The starting design is a 64-residue helical minibinder that lies against its target, inorganic diphosphatase from Symbiobacterium.

Target sequence: MQNVVDILVEIPRGSQNKYVWDPVRRRIRLDRVLHSSIHYPSDYGIVLGTHAEDGRPLDALVIVTIPTFPGCVLQGKVIGCLKTRDEKGEDIKIIAVPVHDPRLSQYETLADIAPHRLKEIEYFFHAYKELEGKQVEIQGWGTAAEAMAAIAAHRVKPE

Starting binder sequence: QSWEEILEELKAVVGPDRADYLLEAIQEAKEKGLSRDAVVDIFKRVFSGEVREVLKRLIEELFQ

In silico complex, binder last:
């Protein structure tokens, strides 16, 4: 199956808590509680096997019907990406669906997602740091091919 | 400047193994039909600073 990656979920859909993976202690910790009443629109975490120059893995949002839990590893099929810019510069978020949910596993591209769901995702990332005094610019959606290119660029050579 | 020379610059910044991985990633993106501008845009979101500038030049040369 093409475009499938392992994703470690940090933050389940509906959470106001921002959990993060601590790679040193190998545990999930609470980074902060979001300052507004906004909640994560779906499961959010990291693409395993990816590593930027600064040690940060590539972020992923997994479209789910039922939330998983912090620390859950799932196989995600990549269907696109969201391009943003924040206080740290330009960024990209992988959009995936869980391979093991038959309601979603047939999805191939962002065109398979209800347009309002995509608007909710854009709004979340635009707004979620606003009360912390930080701005996030939504620059647009990208294709699954673009998302896979980002993953390849982030890939760490195995052992 | 040739892409081989730019690759040597990249190796000096990120190390030879990471540079080879990045070259492969660029070539795969090209083979899958991504445009030069799309590949530059994606890589600028992944990298910053000197690495980003060297990669941009490498991508531009490989897409000639």

All structures and changes in binding described here come from computation, not measurement.

The binder's second and third helices and adjoining loops cover an alanine-rich target helix. Binder Leu34 rests on target Ala145 and Glu146, Ile42 on Glu146, Ala149 and Ala150, and Val46 on Ala150, Ala153 and His154. Binder Leu22, Phe43 and Phe47 also meet Ala153. On the neighbouring target strands, binder Asp41 forms a salt bridge with Lys83, while Arg45 hydrogen-bonds to Gln139 and the backbone of Thr84 and Asp91. Each mutant is built on the working design, the best one up to that point. Substitutions always refer to the binder.

For binding to the target, Asp41→Glu with Phe47→Tyr is predicted to be detrimental. Although it keeps the charge, the longer Glu41 loses the salt bridge and only grazes target Lys83. Tyr47 trades packing on target Ala153 for a hydrogen bond to its backbone and contact with Glu53. The lost bridge may outweigh these gains, but the two effects cannot be separated. Neither substitution is kept.

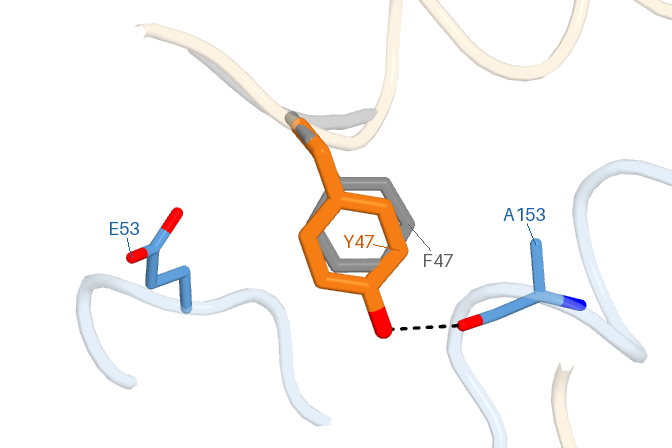
Phe47→Tyr beside target Glu53 and Ala153, with the old side chain gray, the new one orange and target residues blue. Here and below, any dashes link polar atoms that lie close in one sampled model; the text follows the consensus of the predictions, so the two can differ.

With Val14→Ala and Val51→Thr applied, predicted binding is enhanced. Position 14, in the first helix, makes no lasting target contact with either side chain. In the fourth helix, Val51 only brushes target Glu53, whereas the similarly sized Thr51 packs against it and forms a hydrogen bond. Offering a hydroxyl to this acidic loop residue is the likelier source of the gain, which comes although binder Phe47 leaves Ala153. Both substitutions enter the working design.

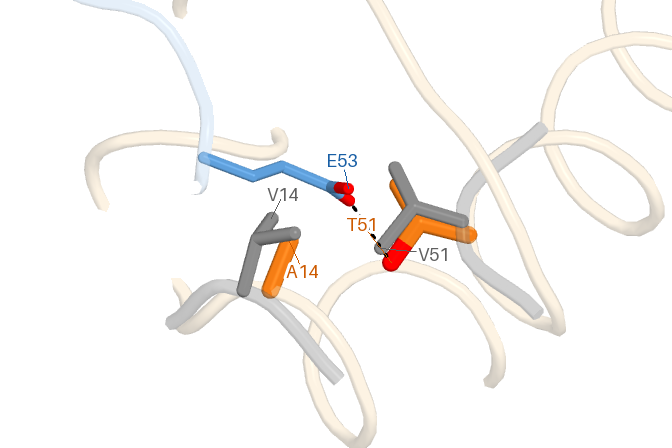
Val51→Thr and Val14→Ala, shown with target Glu53.

Consider Phe43→Tyr, which improves binding in the model. Either ring packs on target Ala153, and the added hydroxyl finds no target partner. The differences lie elsewhere: binder Tyr21 now packs on target Ala152 and hydrogen-bonds to its backbone, Val46 gains contact with Ala150, and Ala25 loses Ala152. The benefit may therefore come from a small shift in how the helices sit. Tyr43 is carried forward.

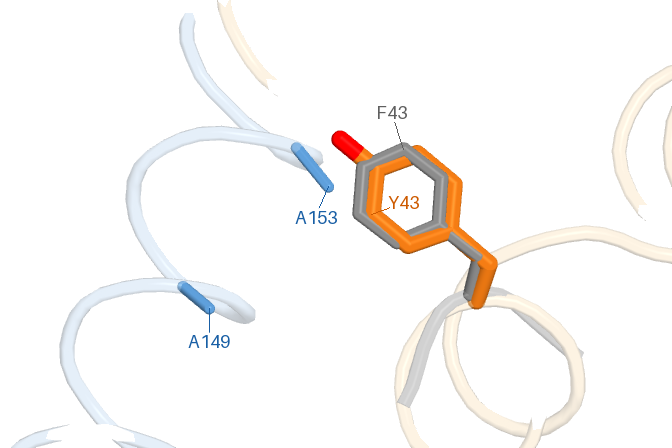
Phe43→Tyr with target Ala149 and Ala153.

The Lys44→Arg mutant is expected to bind about as well as the working design. Both side chains pack against target Glu90 and form a salt bridge with it, so either long, positively charged residue appears adequate at this third-helix position. Lys44 stays.

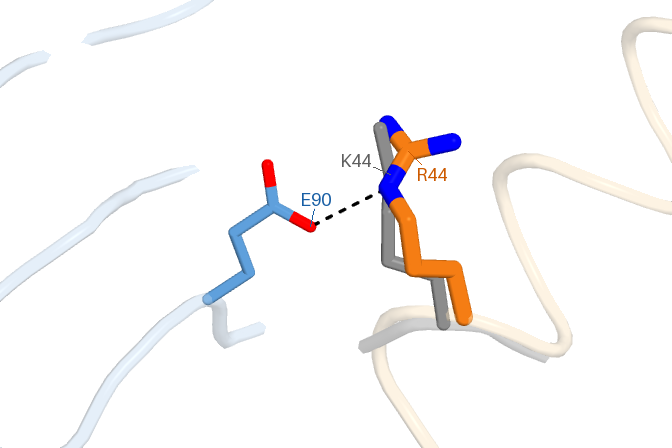
Lys44→Arg next to target Glu90.

The binder with Leu34→Phe and Val46→Met is a far weaker predicted hit than the working design. It has no reliable bound arrangement from which to read contacts. Before substitution, Leu34 covers target Ala145 and Glu146, and Val46 sits against Ala150, Ala153 and His154. Alanines let helices approach closely, so larger side chains could force the surfaces apart, though either substitution might be responsible. Both are discarded.

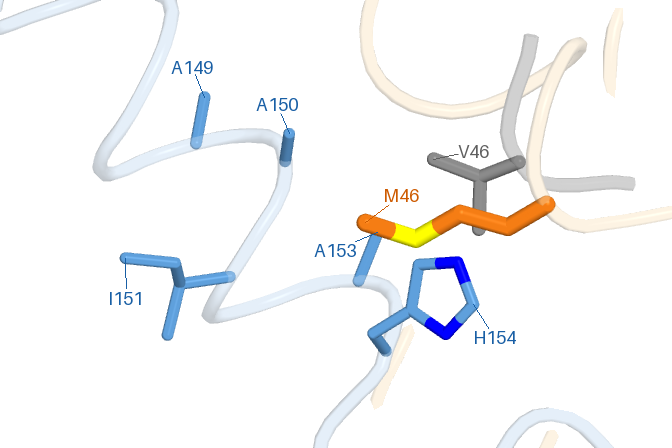
Val46→Met laid onto the earlier design's pose, with target Ala149, Ala150, Ala153 and His154.

Grafting Lys44→Tyr and Arg45→Trp onto the working design loosens its computed grip on the target. Tyr44 replaces the salt bridge to target Glu90 with a hydrogen bond. Trp45 still packs on target Lys83, Glu90 and Ile92, but makes none of the arginine's hydrogen bonds to Thr84, Asp91 and Gln139. Binder Tyr21 also loses its hold on Ala152. Aromatic bulk seems to fill this space without supplying the polar interactions it favors, and the pair is not adopted.

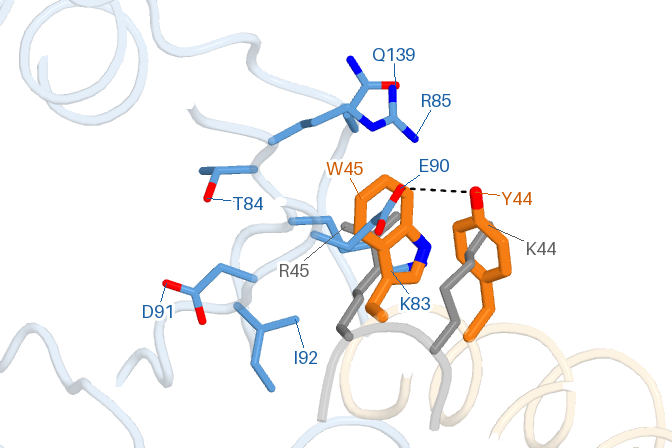
Arg45→Trp and Lys44→Tyr among target Lys83, Thr84, Glu90, Asp91, Ile92 and Gln139.

For predicted binding, Asp17→Gln with Ile42→His is strongly detrimental. The mutant cannot be placed on the target with any certainty. Asp17, in the second helix, has only a glancing contact with target Lys157, whereas Ile42 lies centrally on Glu146, Ala149 and Ala150. A polar ring is plausibly a poor match for those alanine methyl groups, making His42 the likelier cause. The working design is unchanged.

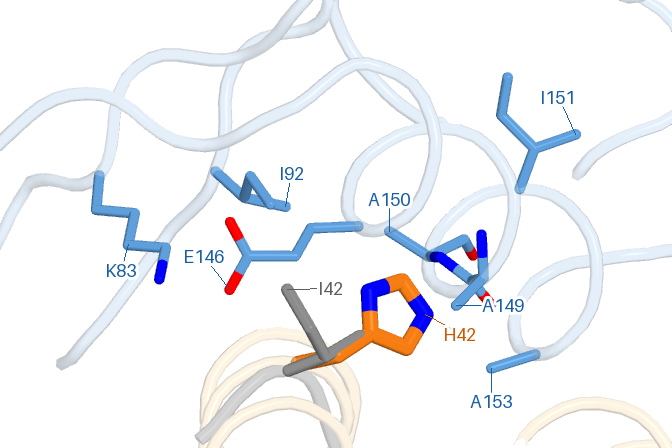
Ile42→His laid onto the earlier design's pose, with target Glu146, Ala149 and Ala150.

With Arg45→Lys and Phe47→Ile applied, binding is expected to be greatly reduced. No dependable complex emerges. Lysine retains the charge, but its single amino group probably cannot reach target Thr84, Asp91 and Gln139 at once as the broad guanidinium group does. Ile47 also removes a loop ring that lies by target Ala153, which may add to the loss. Neither is retained.

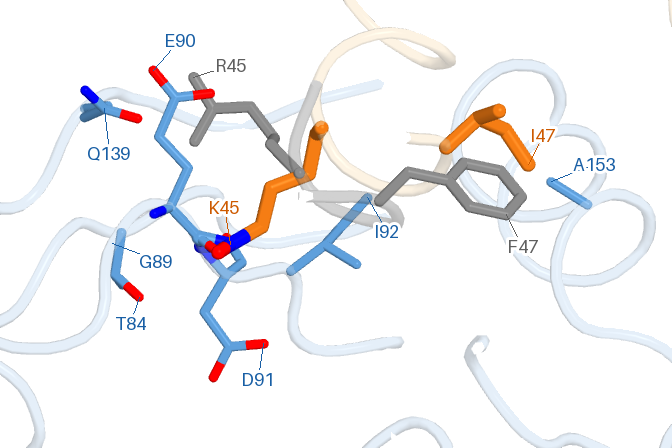
Arg45→Lys and Phe47→Ile with target Thr84, Asp91, Gln139 and Ala153.

Consider next Tyr43→Gly, which severely worsens modelled binding. The ring that packs on target Ala153 is gone, and the binder no longer settles in a defined position. Glycine also tends to destabilize helices, so the loss may reflect both missing packing and a weakened third helix. Tyr43 remains.

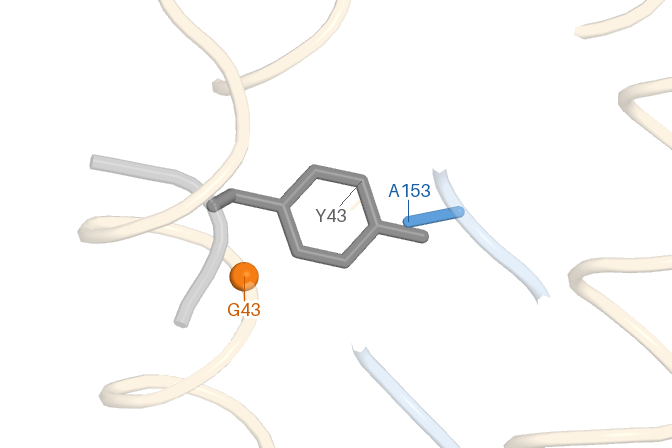
Tyr43→Gly opposite target Ala153.

The Arg45→Glu mutant should, by prediction, bind far less avidly than the working design. Its placement on the target is unresolved. Glutamate cannot donate the hydrogen bonds that arginine makes, and it would bring negative charge close to target Glu90 and Asp91. This single substitution shows that position 45 matters in its own right, and it is rejected.

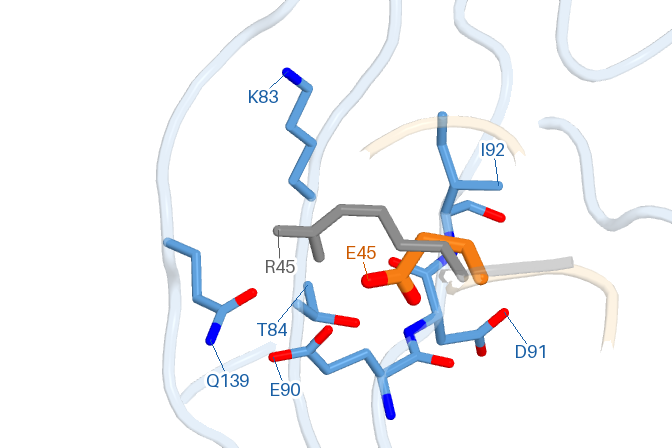
Arg45→Glu laid onto the earlier design's pose, with target Thr84, Glu90, Asp91 and Gln139.

The binder with Asp41→Gln is a much weaker hit in the calculations. Its neutral amide cannot form the salt bridge that Asp41 makes with target Lys83, and no convincing docked structure is obtained. Since Glu41 also loses that bridge, the position appears to need both the negative charge and the short reach of aspartate. Asp41 is kept.

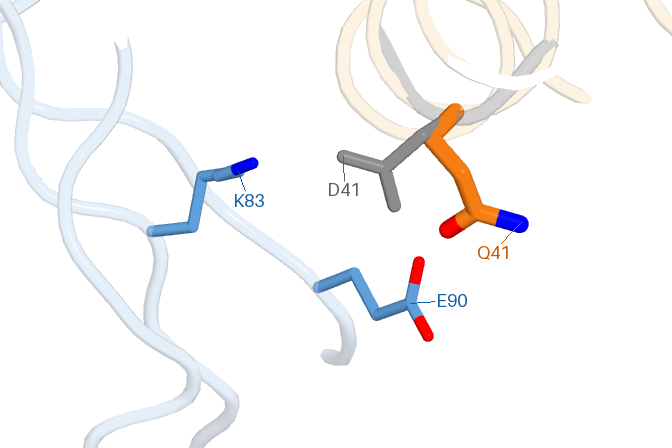
Asp41→Gln near target Lys83 and Glu90.

Grafting Ala29→Ser and Lys32→Met onto the working design improves its predicted grip. Both lie in the second helix. Ser29 skims target Ala149 just as the alanine does, and neither Lys32 nor Met32 holds a consistent target contact in this comparison. The contacts do not explain the gain. Both substitutions are carried forward.

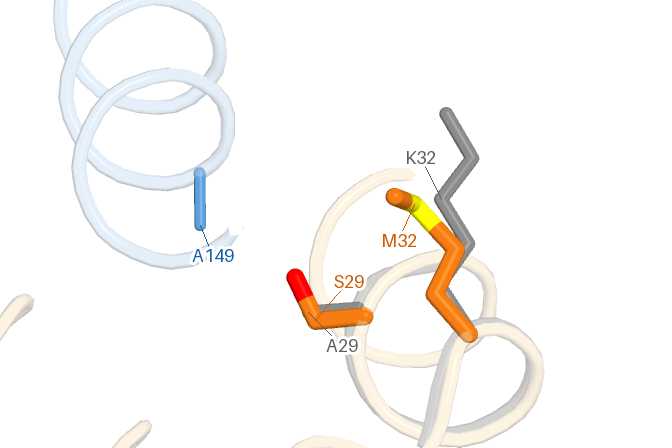
Ala29→Ser and Lys32→Met, shown with target Ala149.

For binding to the target, Val46→Ala with Ser48→Lys is computed to be beneficial. Ala46 keeps contact with target His154 but gives up Ala153. In the following loop, Lys48 preserves a backbone hydrogen bond to target Glu53 while losing the serine's additional one. Fewer contacts thus accompany a better result. A smaller residue at 46 may ease a tight fit, consistent with the Met46 mutant, or lysine may suit the acidic target loop, although no salt bridge appears. The pair joins the working design.

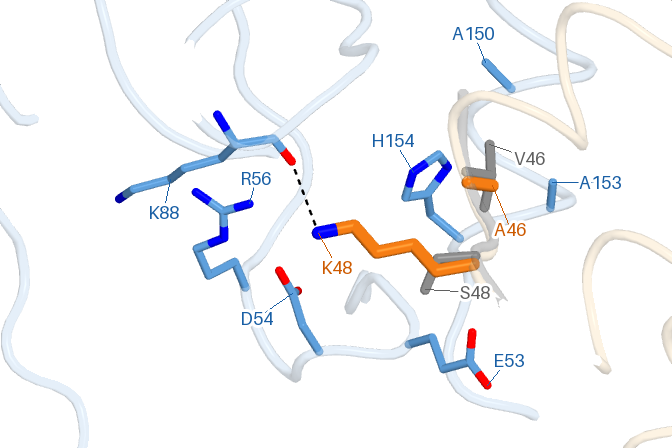
Val46→Ala and Ser48→Lys with target Glu53, Asp54, Ala153 and His154.

With Arg18→Met and Arg45→Lys applied, modelled binding is sharply reduced. Arg18, in the second helix, hydrogen-bonds to the backbone of target Ala153 and Arg155, whereas Met18 merely brushes Pro158. Lys45 still packs on target Glu90 and Asp91 but loses all of the arginine's hydrogen bonds. The bridge from binder Asp41 to Lys83 and the bond from Thr51 to Glu53 also disappear. Both arginines plausibly help fix the binder in place, and both stay.

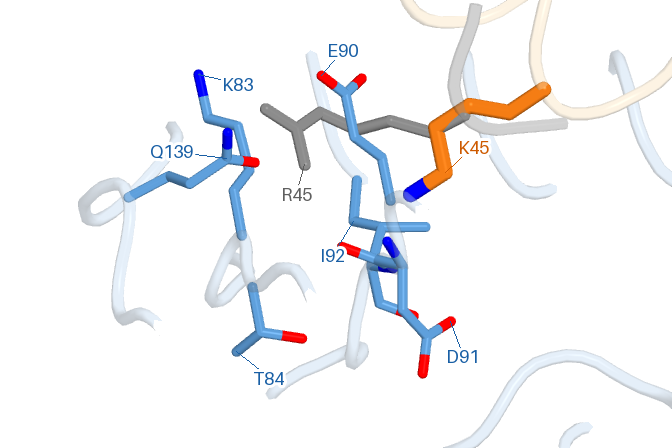
Arg45→Lys among target Lys83, Thr84, Glu90, Asp91 and Gln139.

Consider Ile42→Leu with Tyr43→Arg, which is predicted to worsen binding greatly. No trustworthy binding mode is found. Leucine branches differently from isoleucine and may fit less well over target Ala149 and Ala150, while Arg43 puts a charged chain where a ring covers the nonpolar Ala153. Either could disturb the packing between the helices, and neither is taken up.

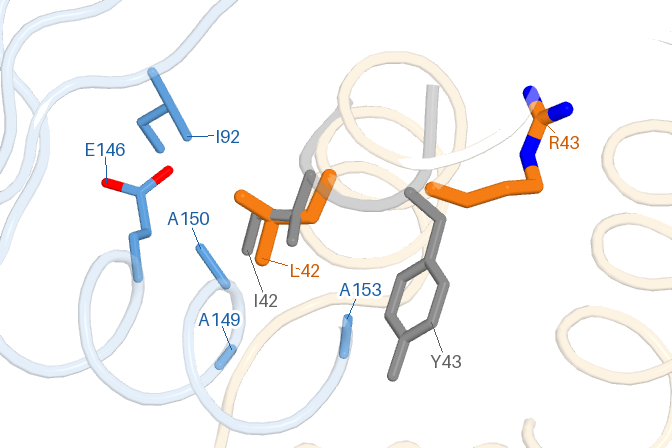
Ile42→Leu and Tyr43→Arg facing target Glu146, Ala149, Ala150 and Ala153.

The Leu34→Ile, Phe47→Met mutant is expected to bind much less avidly than the working design. Ile34 keeps the leucine's contacts with target Ala145 and Glu146. Phe47 by now packs on target Glu53, and Met47 only grazes that residue and Ala153. Binder Arg45 stops packing on Asp91, while Ala46 gains contact with Ala153 and a backbone hydrogen bond to Glu53. Loss of the ring may contribute, but these modest changes do not account for so large a drop. The pair is discarded.

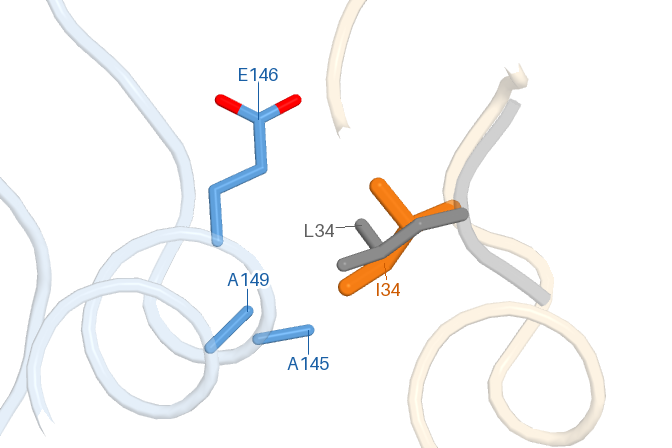
Leu34→Ile against target Ala145, Glu146 and Ala149.

The best design overall carries Val14→Ala, Ala29→Ser, Lys32→Met, Phe43→Tyr, Val46→Ala, Ser48→Lys and Val51→Thr. It is predicted to bind far better than the starting design, through a well-defined interface in which binder Met32 now packs on target Ala145 and Arg52 forms a salt bridge with Glu90.

Final binder sequence: QSWEEILEELKAVAGPDRADYLLEAIQESKEMGLSRDAVVDIYKRAFKGETREVLKRLIEELFQ

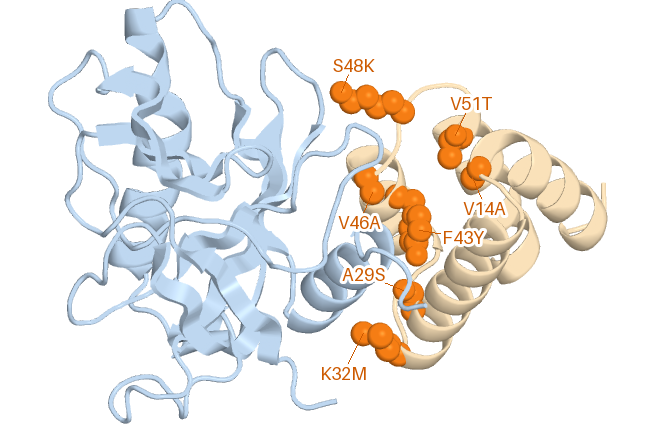
The final complex, with the target pale blue, the binder pale orange and side chains that differ from the start as orange spheres.

Against this target, the predictions favor close nonpolar packing on the alanine-rich helix, bordered by precisely placed polar groups. The clearest preferences, each supported by a single substitution, are binder Arg45 for the backbone of Thr84 and Asp91 and for Gln139, Asp41 for Lys83, and an aromatic ring at 43, preferably tyrosine, for Ala153. Lysine or arginine serves at 44, opposite Glu90. Paired substitutions give less certain support for Ile42 and Leu34 on the target helix, a small residue at 46, Arg18 at the helix end, and Phe47 and Thr51 beside Glu53. The predictions disfavor glycine at 43, a longer or neutral side chain at 41, and any of the replacements tried for Arg45. They also caution against added bulk at 34 and 46 or polarity at 42, and against assuming that a similar side chain will keep the same contacts.